# Nanobody substitutions against phosphoglycerate mutase

The target is phosphoglycerate mutase from Alphaproteobacteria.

Target sequence: MAGASLILVRHGRPLIDPDRPSTTWPLCPEGREAVEALAEKIAAYRPVAVATSPEPKARETAEIIAGRLGLPVGLDPGLHEHKRQSLSFGTEEAFREKIARIFEAPGQPVGGIETADAACERLSAALAQHRSRPLVAVTHGTVLSVYVARLLGLDAHDLWRSLHLPDAFVLDADGSLIERL

Starting nanobody, numbered sequentially along the chain: QVQLQESGGGLVQPGSSLRLSCAASGFLFDLSYMHWVRQAPGKGPEWVSIINSNGGRTNYATSVKGRFSISRDNPSKTLYLQMNSLRPEDSAVYYCARASYDFRRREYIVSSKYRGQGTQVTVSS

The predicted pose of the binder on its target:
Amino acid sequence: MAGASLILVRHGRPLIDPDRPSTTWPLCPEGREAVEALAEKIAAYRPVAVATSPEPKARETAEIIAGRLGLPVGLDPGLHEHKRQSLSFGTEEAFREKIARIFEAPGQPVGGIETADAACERLSAALAQHRSRPLVAVTHGTVLSVYVARLLGLDAHDLWRSLHLPDAFVLDADGSLIERL
Amino acid sequence: QVQLQESGGGLVQPGSSLRLSCAASGFLFDLSYMHWVRQAPGKGPEWVSIINSNGGRTNYATSVKGRFSISRDNPSKTLYLQMNSLRPEDSAVYYCARASYDFRRREYIVSSKYRGQGTQVTVSS
Repeated sequence: MAGASLILVRHGRPLIDPDRPSTTWPLCPEGREAVEALAEKIAAYRPVAVATSPEPKARETAEIIAGRLGLPVGLDPGLHEHKRQSLSFGTEEAFREKIARIFEAPGQPVGGIETADAACERLSAALAQHRSRPLVAVTHGTVLSVYVARLLGLDAHDLWRSLHLPDAFVLDADGSLIERL
Repeated sequence: QVQLQESGGGLVQPGSSLRLSCAASGFLFDLSYMHWVRQAPGKGPEWVSIINSNGGRTNYATSVKGRFSISRDNPSKTLYLQMNSLRPEDSAVYYCARASYDFRRREYIVSSKYRGQGTQVTVSS
């Protein structure tokens, strides 16, 4: 698959444990199966490196992909999710409304200690440190959405609502989308 | 595989109307902000209009506001520009376009790979 430079991956579906923080959740069995299928599609692009957010759901996603590719997994804390620990529990609608405000005011720390702009710059800086390409980078929904939406001229909130668990965006060296897997 | 193809241009008299179309494929049109840009001979590109992903928000360059209307039909992956009360200074090649963010320059850019081949509009008495 000529032309691929970056494959941005949202982690697979986590196993929800209400007694533990979401940052600790591993993949659920269905999530692992979906990531295995995704790994087959990613392999066609012959990536040479795998980097991941250190959170268990992202790391497990990366381990499945890297295992299919015969590659080691590199931990990169810069690939972590948008910091928003102040988001309250509540209805799904309340959660979605808080997320919407993050995208509506990207220069302000709505619902967290990190702005959407800052999260996007952090992800961009982390990705730039990886010389070996094509690179698989496993990250999270909010930060991925801001980054990809800016790169491709998309509505970030609409992109976020459209994301799957897992999801993947294959980009060329100029930042153009080759394929969404 | 991004494909954008403009149509609907032509030679018209001042005061006439034209409707431009842009057929899109090979990208996430339904999630995209879309733009019209025009370029007159010997001049740089001029931004004309923007529309958000669902068509609910639009904006226009001052020179065309009140005369041009951007719209889209997401099921058919088509972008439109209705141009009314055309003037000689509207003569240009019109492009539908995507913008992308250049992280190094920290600004949105429109490049040739993010626009179609264009359609010529000539307004002449």

All structures and binding effects described here are computed predictions, not measurements.

## 1. Tyr101Gln

Binder Tyr101, in CDR3, rests against target Arg150, and their backbones share a hydrogen bond. Is the Tyr101Gln mutant predicted to bind less well than the starting design?

Result: Yes, far less well. No reliable binding pose emerges. Glutamine could keep the backbone bond, so losing the ring's packing is the likelier cause.

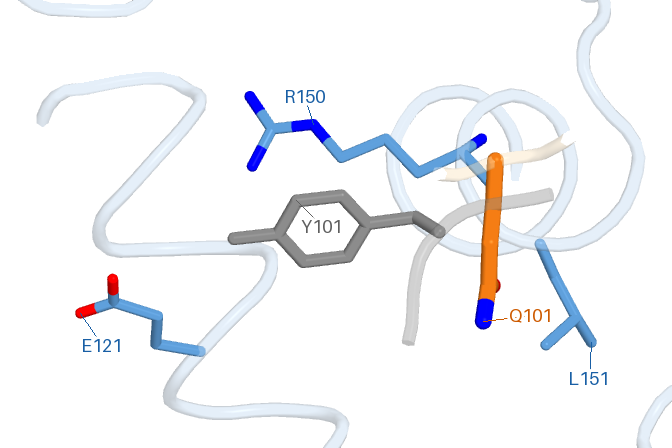
Tyr101Gln, with the old side chain gray, the new one orange, and target Glu121, Arg150 and Leu151 blue. Dashes in these pictures mark polar contacts in a single prediction; a bond that most other predictions lack is treated as absent in the text.

## 2. Ala99Gly

Binder Ala99, in CDR3, grazes target Leu152 and Gly153. What does Ala99Gly do to the modelled interaction?

Result: It loosens the interaction, leaving the pose uncertain. Removing the methyl group may make the loop too flexible.

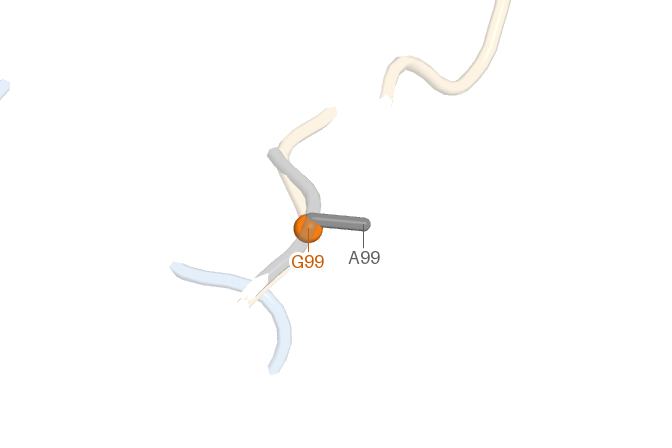
Ala99Gly, with no target residue close enough to draw.

## 3. Ser53Arg

Binder Ser53, in CDR2, hydrogen-bonds to target Asp158. Does Ser53Arg make this a better predicted binder?

Result: No, a far worse one, with no dependable pose. Arginine complements aspartate in charge, but may be too large to replace serine's short hydrogen bond.

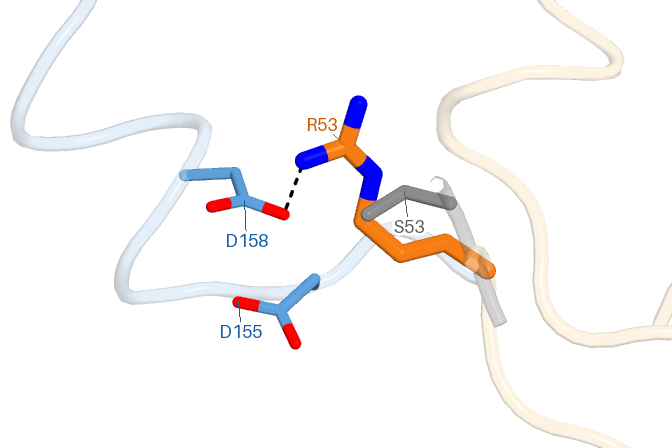
Ser53Arg beside target Asp155 and Asp158.

## 4. Phe103Leu

Binder Phe103, in CDR3, nestles against target Cys120, Ser124, Tyr147 and Leu151. Is Phe103Leu predicted to give a better, worse or equivalent binder?

Result: A much worse binder, which cannot be placed with confidence. Leucine is also hydrophobic, but probably cannot cover this patch as the flat ring does.

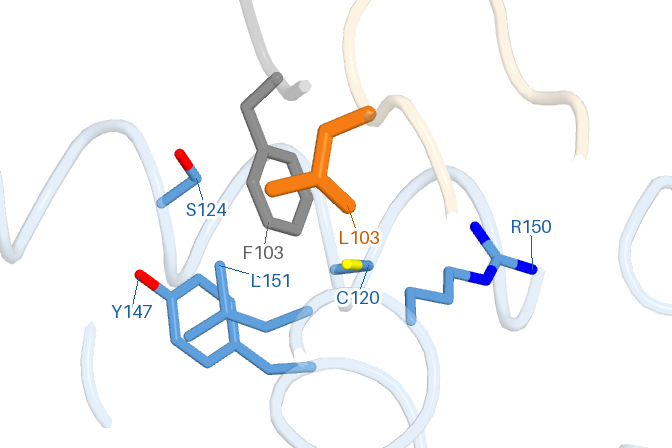
Phe103Leu with target Cys120, Ser124, Tyr147, Arg150 and Leu151.

## 5. Tyr33Ala

Binder Tyr33, in CDR1, lies against target Leu154 and Asp155 and shares a backbone hydrogen bond with Gly153. Is Tyr33Ala a predicted improvement over the running best?

Result: No, it is a large step backward, with no clear pose. Alanine retains the backbone groups, suggesting that the ring's packing matters.

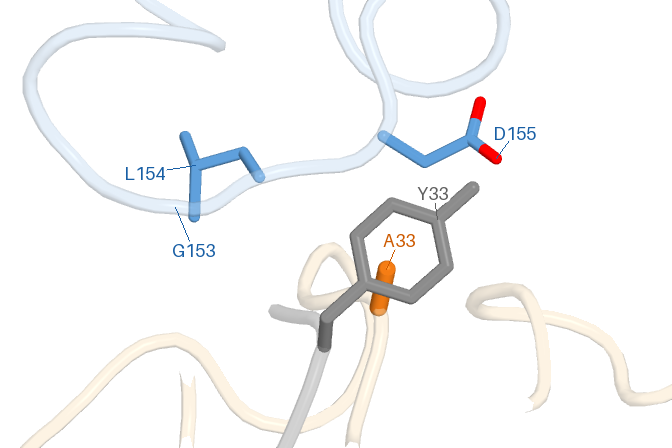
Tyr33Ala beside target Gly153, Leu154 and Asp155.

## 6. Ser53Lys

Lysine replaces binder Ser53, the hydrogen-bond partner of target Asp158. How does Ser53Lys change predicted affinity?

Result: It probably lowers it sharply, and the pose is unresolved. As with arginine, a favorable charge seems unable to compensate for a long side chain here.

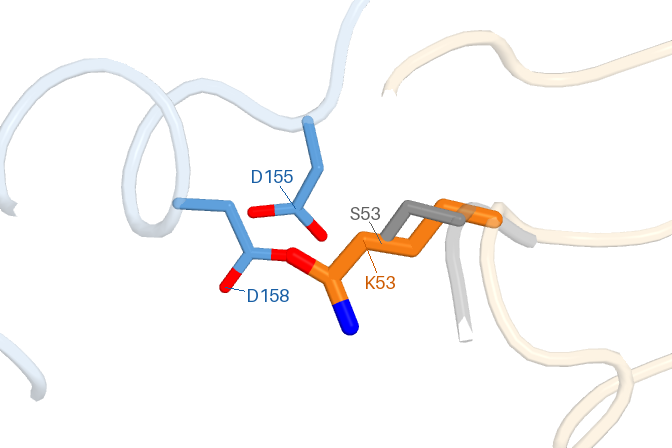
Ser53Lys beside target Asp155 and Asp158.

## 7. Ser32Ile

Binder Ser32, in CDR1, lightly brushes target Gly153 and Leu154. Is the Ser32Ile mutant expected to bind less well than the running best?

Result: Yes, far less well, with no trustworthy pose. A branched side chain may disturb binder Leu31 and Tyr33 on either side, both hydrogen-bonded to the target's backbone.

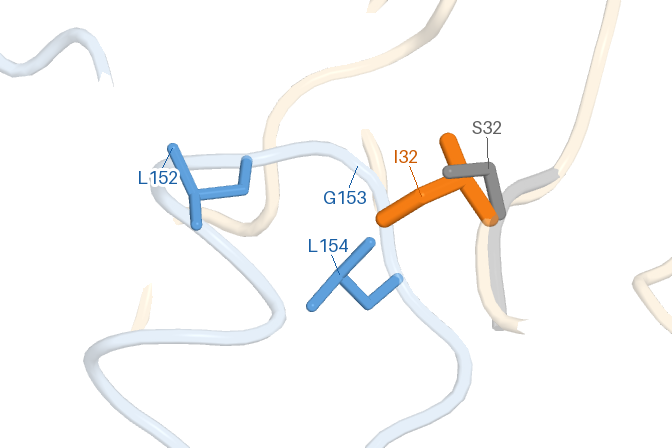
Ser32Ile laid onto the earlier design's pose, with target Leu152, Gly153 and Leu154.

## 8. Tyr101Ile

Isoleucine replaces binder Tyr101, which leans on target Arg150 and bonds to its backbone. What does Tyr101Ile do to the computed interaction?

Result: It loosens it greatly, and no convincing pose remains. Neither polar glutamine nor hydrophobic isoleucine stands in for tyrosine, which suggests that a flat ring suits the arginine.

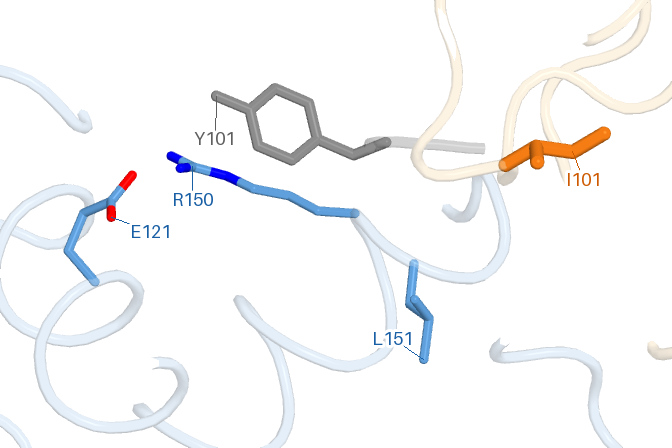
Tyr101Ile laid onto the earlier design's pose, with target Glu121, Arg150 and Leu151.

## 9. Ser32Val

Valine replaces binder Ser32, which just reaches target Gly153 and Leu154. Does Ser32Val make this a better predicted binder?

Result: No, a far worse one, whose placement is uncertain. Although smaller than isoleucine, valine also branches next to the backbone and probably causes similar crowding.

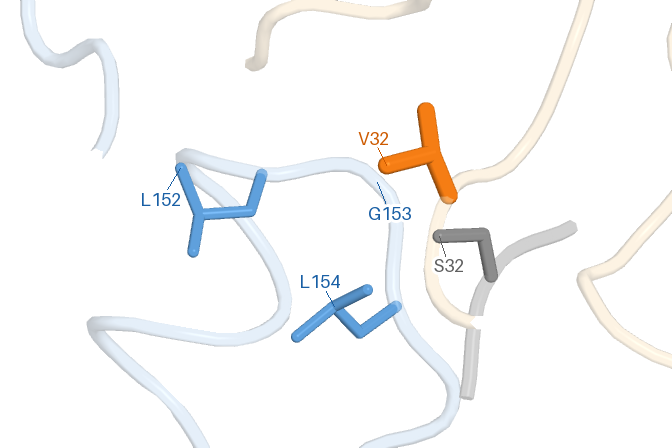
Ser32Val beside target Leu152, Gly153 and Leu154.

## 10. Ser100Trp

Binder Ser100, in CDR3, skims target Arg150, Leu151 and Gly153. Is Ser100Trp expected to give a better, worse or equivalent binder?

Result: A worse binder, lacking a reliable pose. There may be too little room for tryptophan's double ring. The starting design remains the running best.

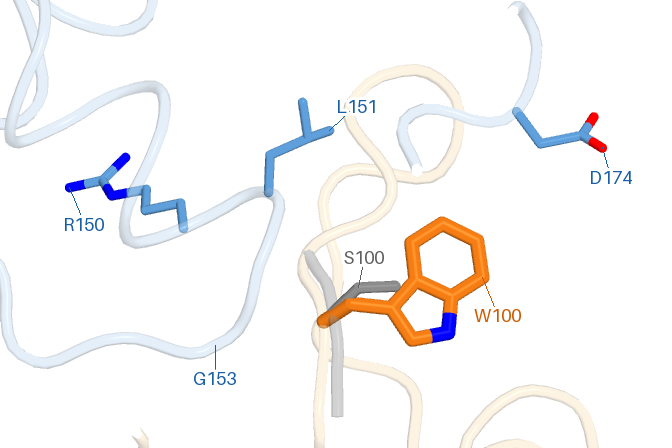
Ser100Trp with target Arg150, Leu151, Gly153 and Asp174.

## 11. Glu107Arg

Binder Glu107, in CDR3, makes no consistent contact with the target. Is Glu107Arg a predicted improvement over the running best?

Result: Yes, an improvement, and it is carried forward. Arg107 has no lasting contact either, so contacts do not explain the gain. The charge reversal might suit a site that includes acidic target Asp117 and Glu121.

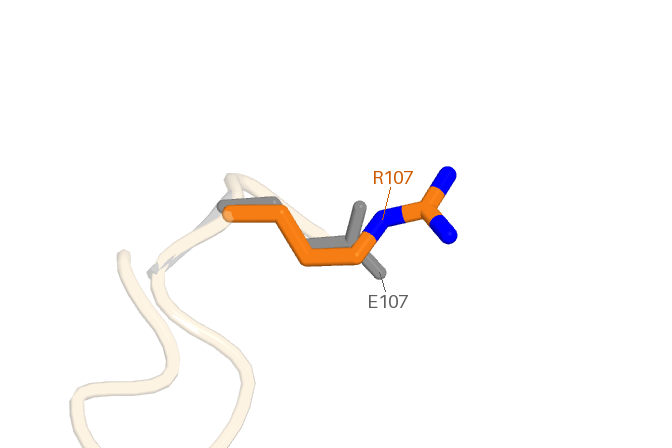
Glu107Arg, with no target residue close enough to draw.

## 12. Ala99Gly

In the design carrying Arg107, binder Ala99 still grazes target Leu152 and Gly153. How does Ala99Gly change predicted affinity here?

Result: It probably lowers it. Glycine keeps the same faint contacts, so these do not explain the loss. Extra loop flexibility would fit the outcome in both backgrounds.

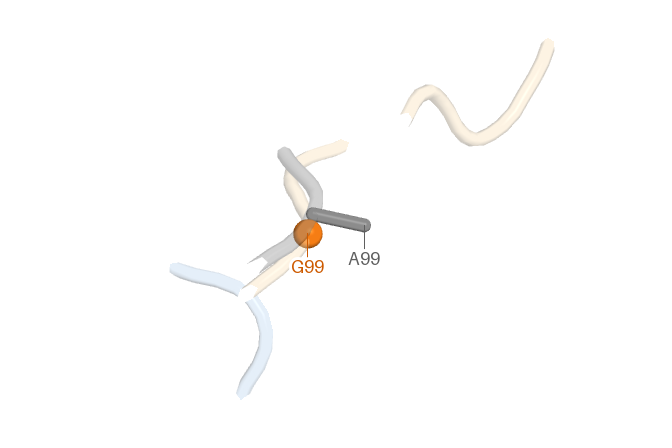
Ala99Gly, with no target residue near enough to show.

## 13. Tyr101Pro

Proline replaces binder Tyr101, which meets target Arg150 through packing and a backbone hydrogen bond. Is the Tyr101Pro mutant predicted to bind less well than the running best?

Result: Yes, far less well, with no settled pose. Like the other replacements, proline lacks the aromatic ring. It also removes the backbone NH and may distort the loop.

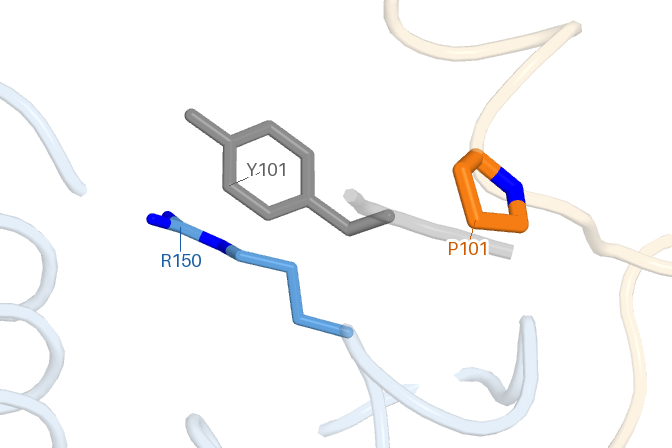
Tyr101Pro laid onto the earlier design's pose, with target Arg150.

## 14. Ser32Ala

Alanine removes the hydroxyl of binder Ser32, which brushes target Gly153 and Leu154. What does Ser32Ala do to the modelled interaction?

Result: It tightens the interaction and joins Glu107Arg in the running best. Ala32 keeps the same light contacts. Elsewhere, binder Tyr33 gains a hydrogen bond to target Asp155, and binder Arg98 settles against target Leu152. Binder Phe103 loses contact with target Ser124, and binder Lys113 loses its hydrogen bond to target Ser176. Given the valine and isoleucine outcomes, small size probably matters here, letting the neighbors fit closely.

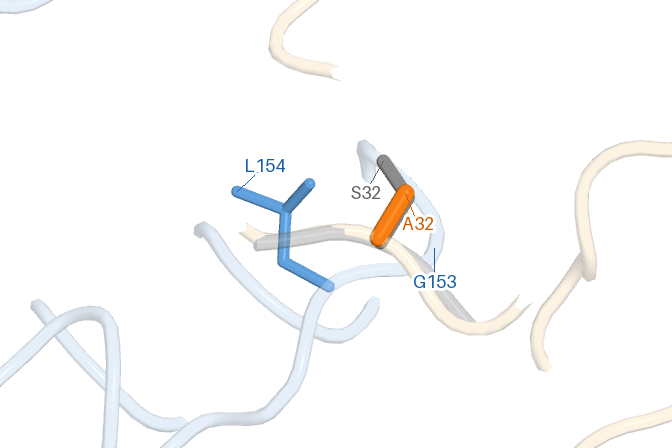
Ser32Ala beside target Gly153 and Leu154.

## 15. Val110Pro

Binder Val110, in CDR3, has no persistent contact with the target. Does Val110Pro make this a better predicted binder?

Result: Yes, it does, and the substitution is kept. Pro110 has no stable contact itself, but binder Arg106 now lies against target Asp117 and forms a salt bridge with it. Proline restricts the backbone and may hold the loop in a shape that presents this arginine.

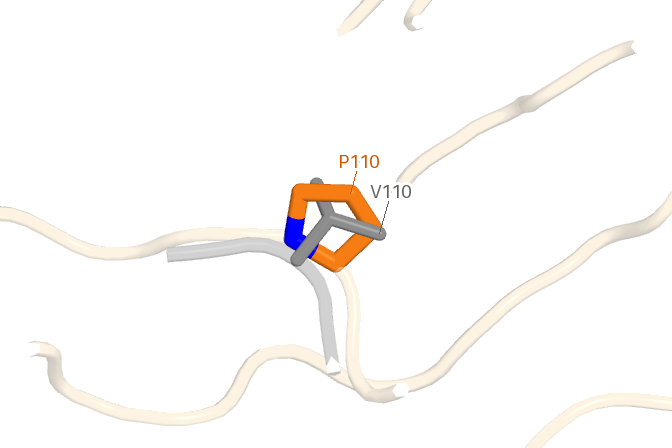
Val110Pro, with no target residue close enough to draw.

## 16. Leu31Phe

Binder Leu31, in CDR1, fits against target Leu154, Asp158 and Leu159 and shares a backbone hydrogen bond with Asp155. Is Leu31Phe predicted to give a better, worse or equivalent binder?

Result: A worse binder. Phe31 touches target Ser162 instead of Leu159 while keeping the other contacts. Trading a hydrophobic partner for a polar one suggests that the ring fits less snugly than leucine.

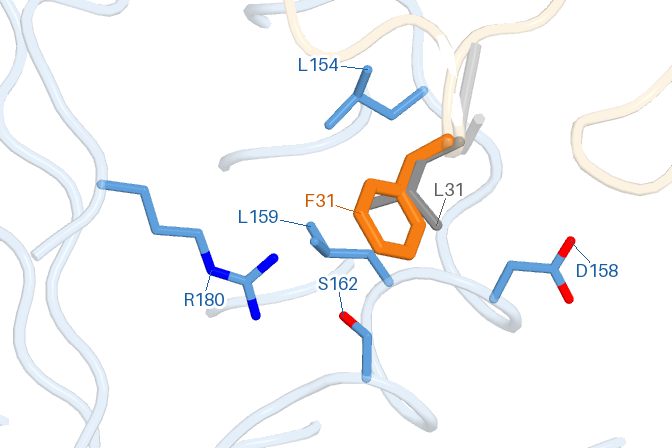
Leu31Phe with target Leu154, Asp158, Leu159, Ser162 and Arg180.

## 17. Tyr33Asp

Aspartate replaces binder Tyr33, which covers target Leu154 and Asp155 and bonds to the Gly153 backbone. Is Tyr33Asp a predicted improvement over the running best?

Result: No, it is a large step backward, without a dependable pose. As with alanine, the ring is lost, and the new negative charge may also repel target Asp155.

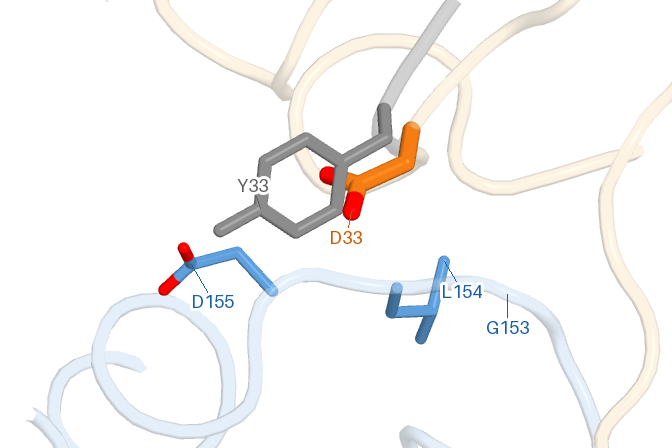
Tyr33Asp beside target Gly153, Leu154 and Asp155.

## What does this target want from a binder?

The overall best, Ser32Ala/Glu107Arg/Val110Pro, has a confidently modelled interface and is predicted to bind far better than the starting design.

Final sequence: QVQLQESGGGLVQPGSSLRLSCAASGFLFDLAYMHWVRQAPGKGPEWVSIINSNGGRTNYATSVKGRFSISRDNPSKTLYLQMNSLRPEDSAVYYCARASYDFRRRRYIPSSKYRGQGTQVTVSS

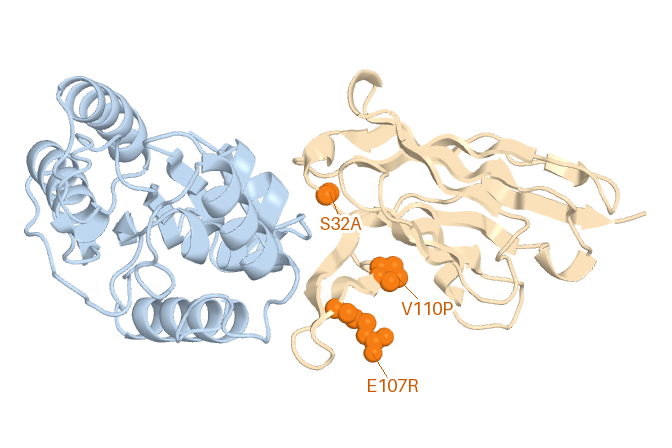
The final complex, with the target pale blue, the binder pale orange and the substituted side chains as orange spheres.

The predictions favor a close fit around the target's Gly153–Asp155 loop. Binder Leu31 and Tyr33 supply backbone hydrogen bonds and packing, with leucine preferred to phenylalanine at 31, small alanine at 32 and the aromatic ring at 33. Short, polar binder Ser53 suits target Asp158.

In CDR3, they favor alanine at 99, small serine at 100, and aromatic Tyr101 and Phe103, both of which end up against target Arg150. Binder Arg107 and Pro110 appear to help indirectly, and binder Arg106 finishes with salt bridges to target Asp117 and Glu121. Binder Leu28, Arg98, Tyr108 and Tyr114 also contact the target, though, like Arg106, they are never varied.

The predictions argue against removing the binder's rings at 33, 101 or 103, and against branching at 32, long basic side chains at 53, glycine at 99 and tryptophan at 100.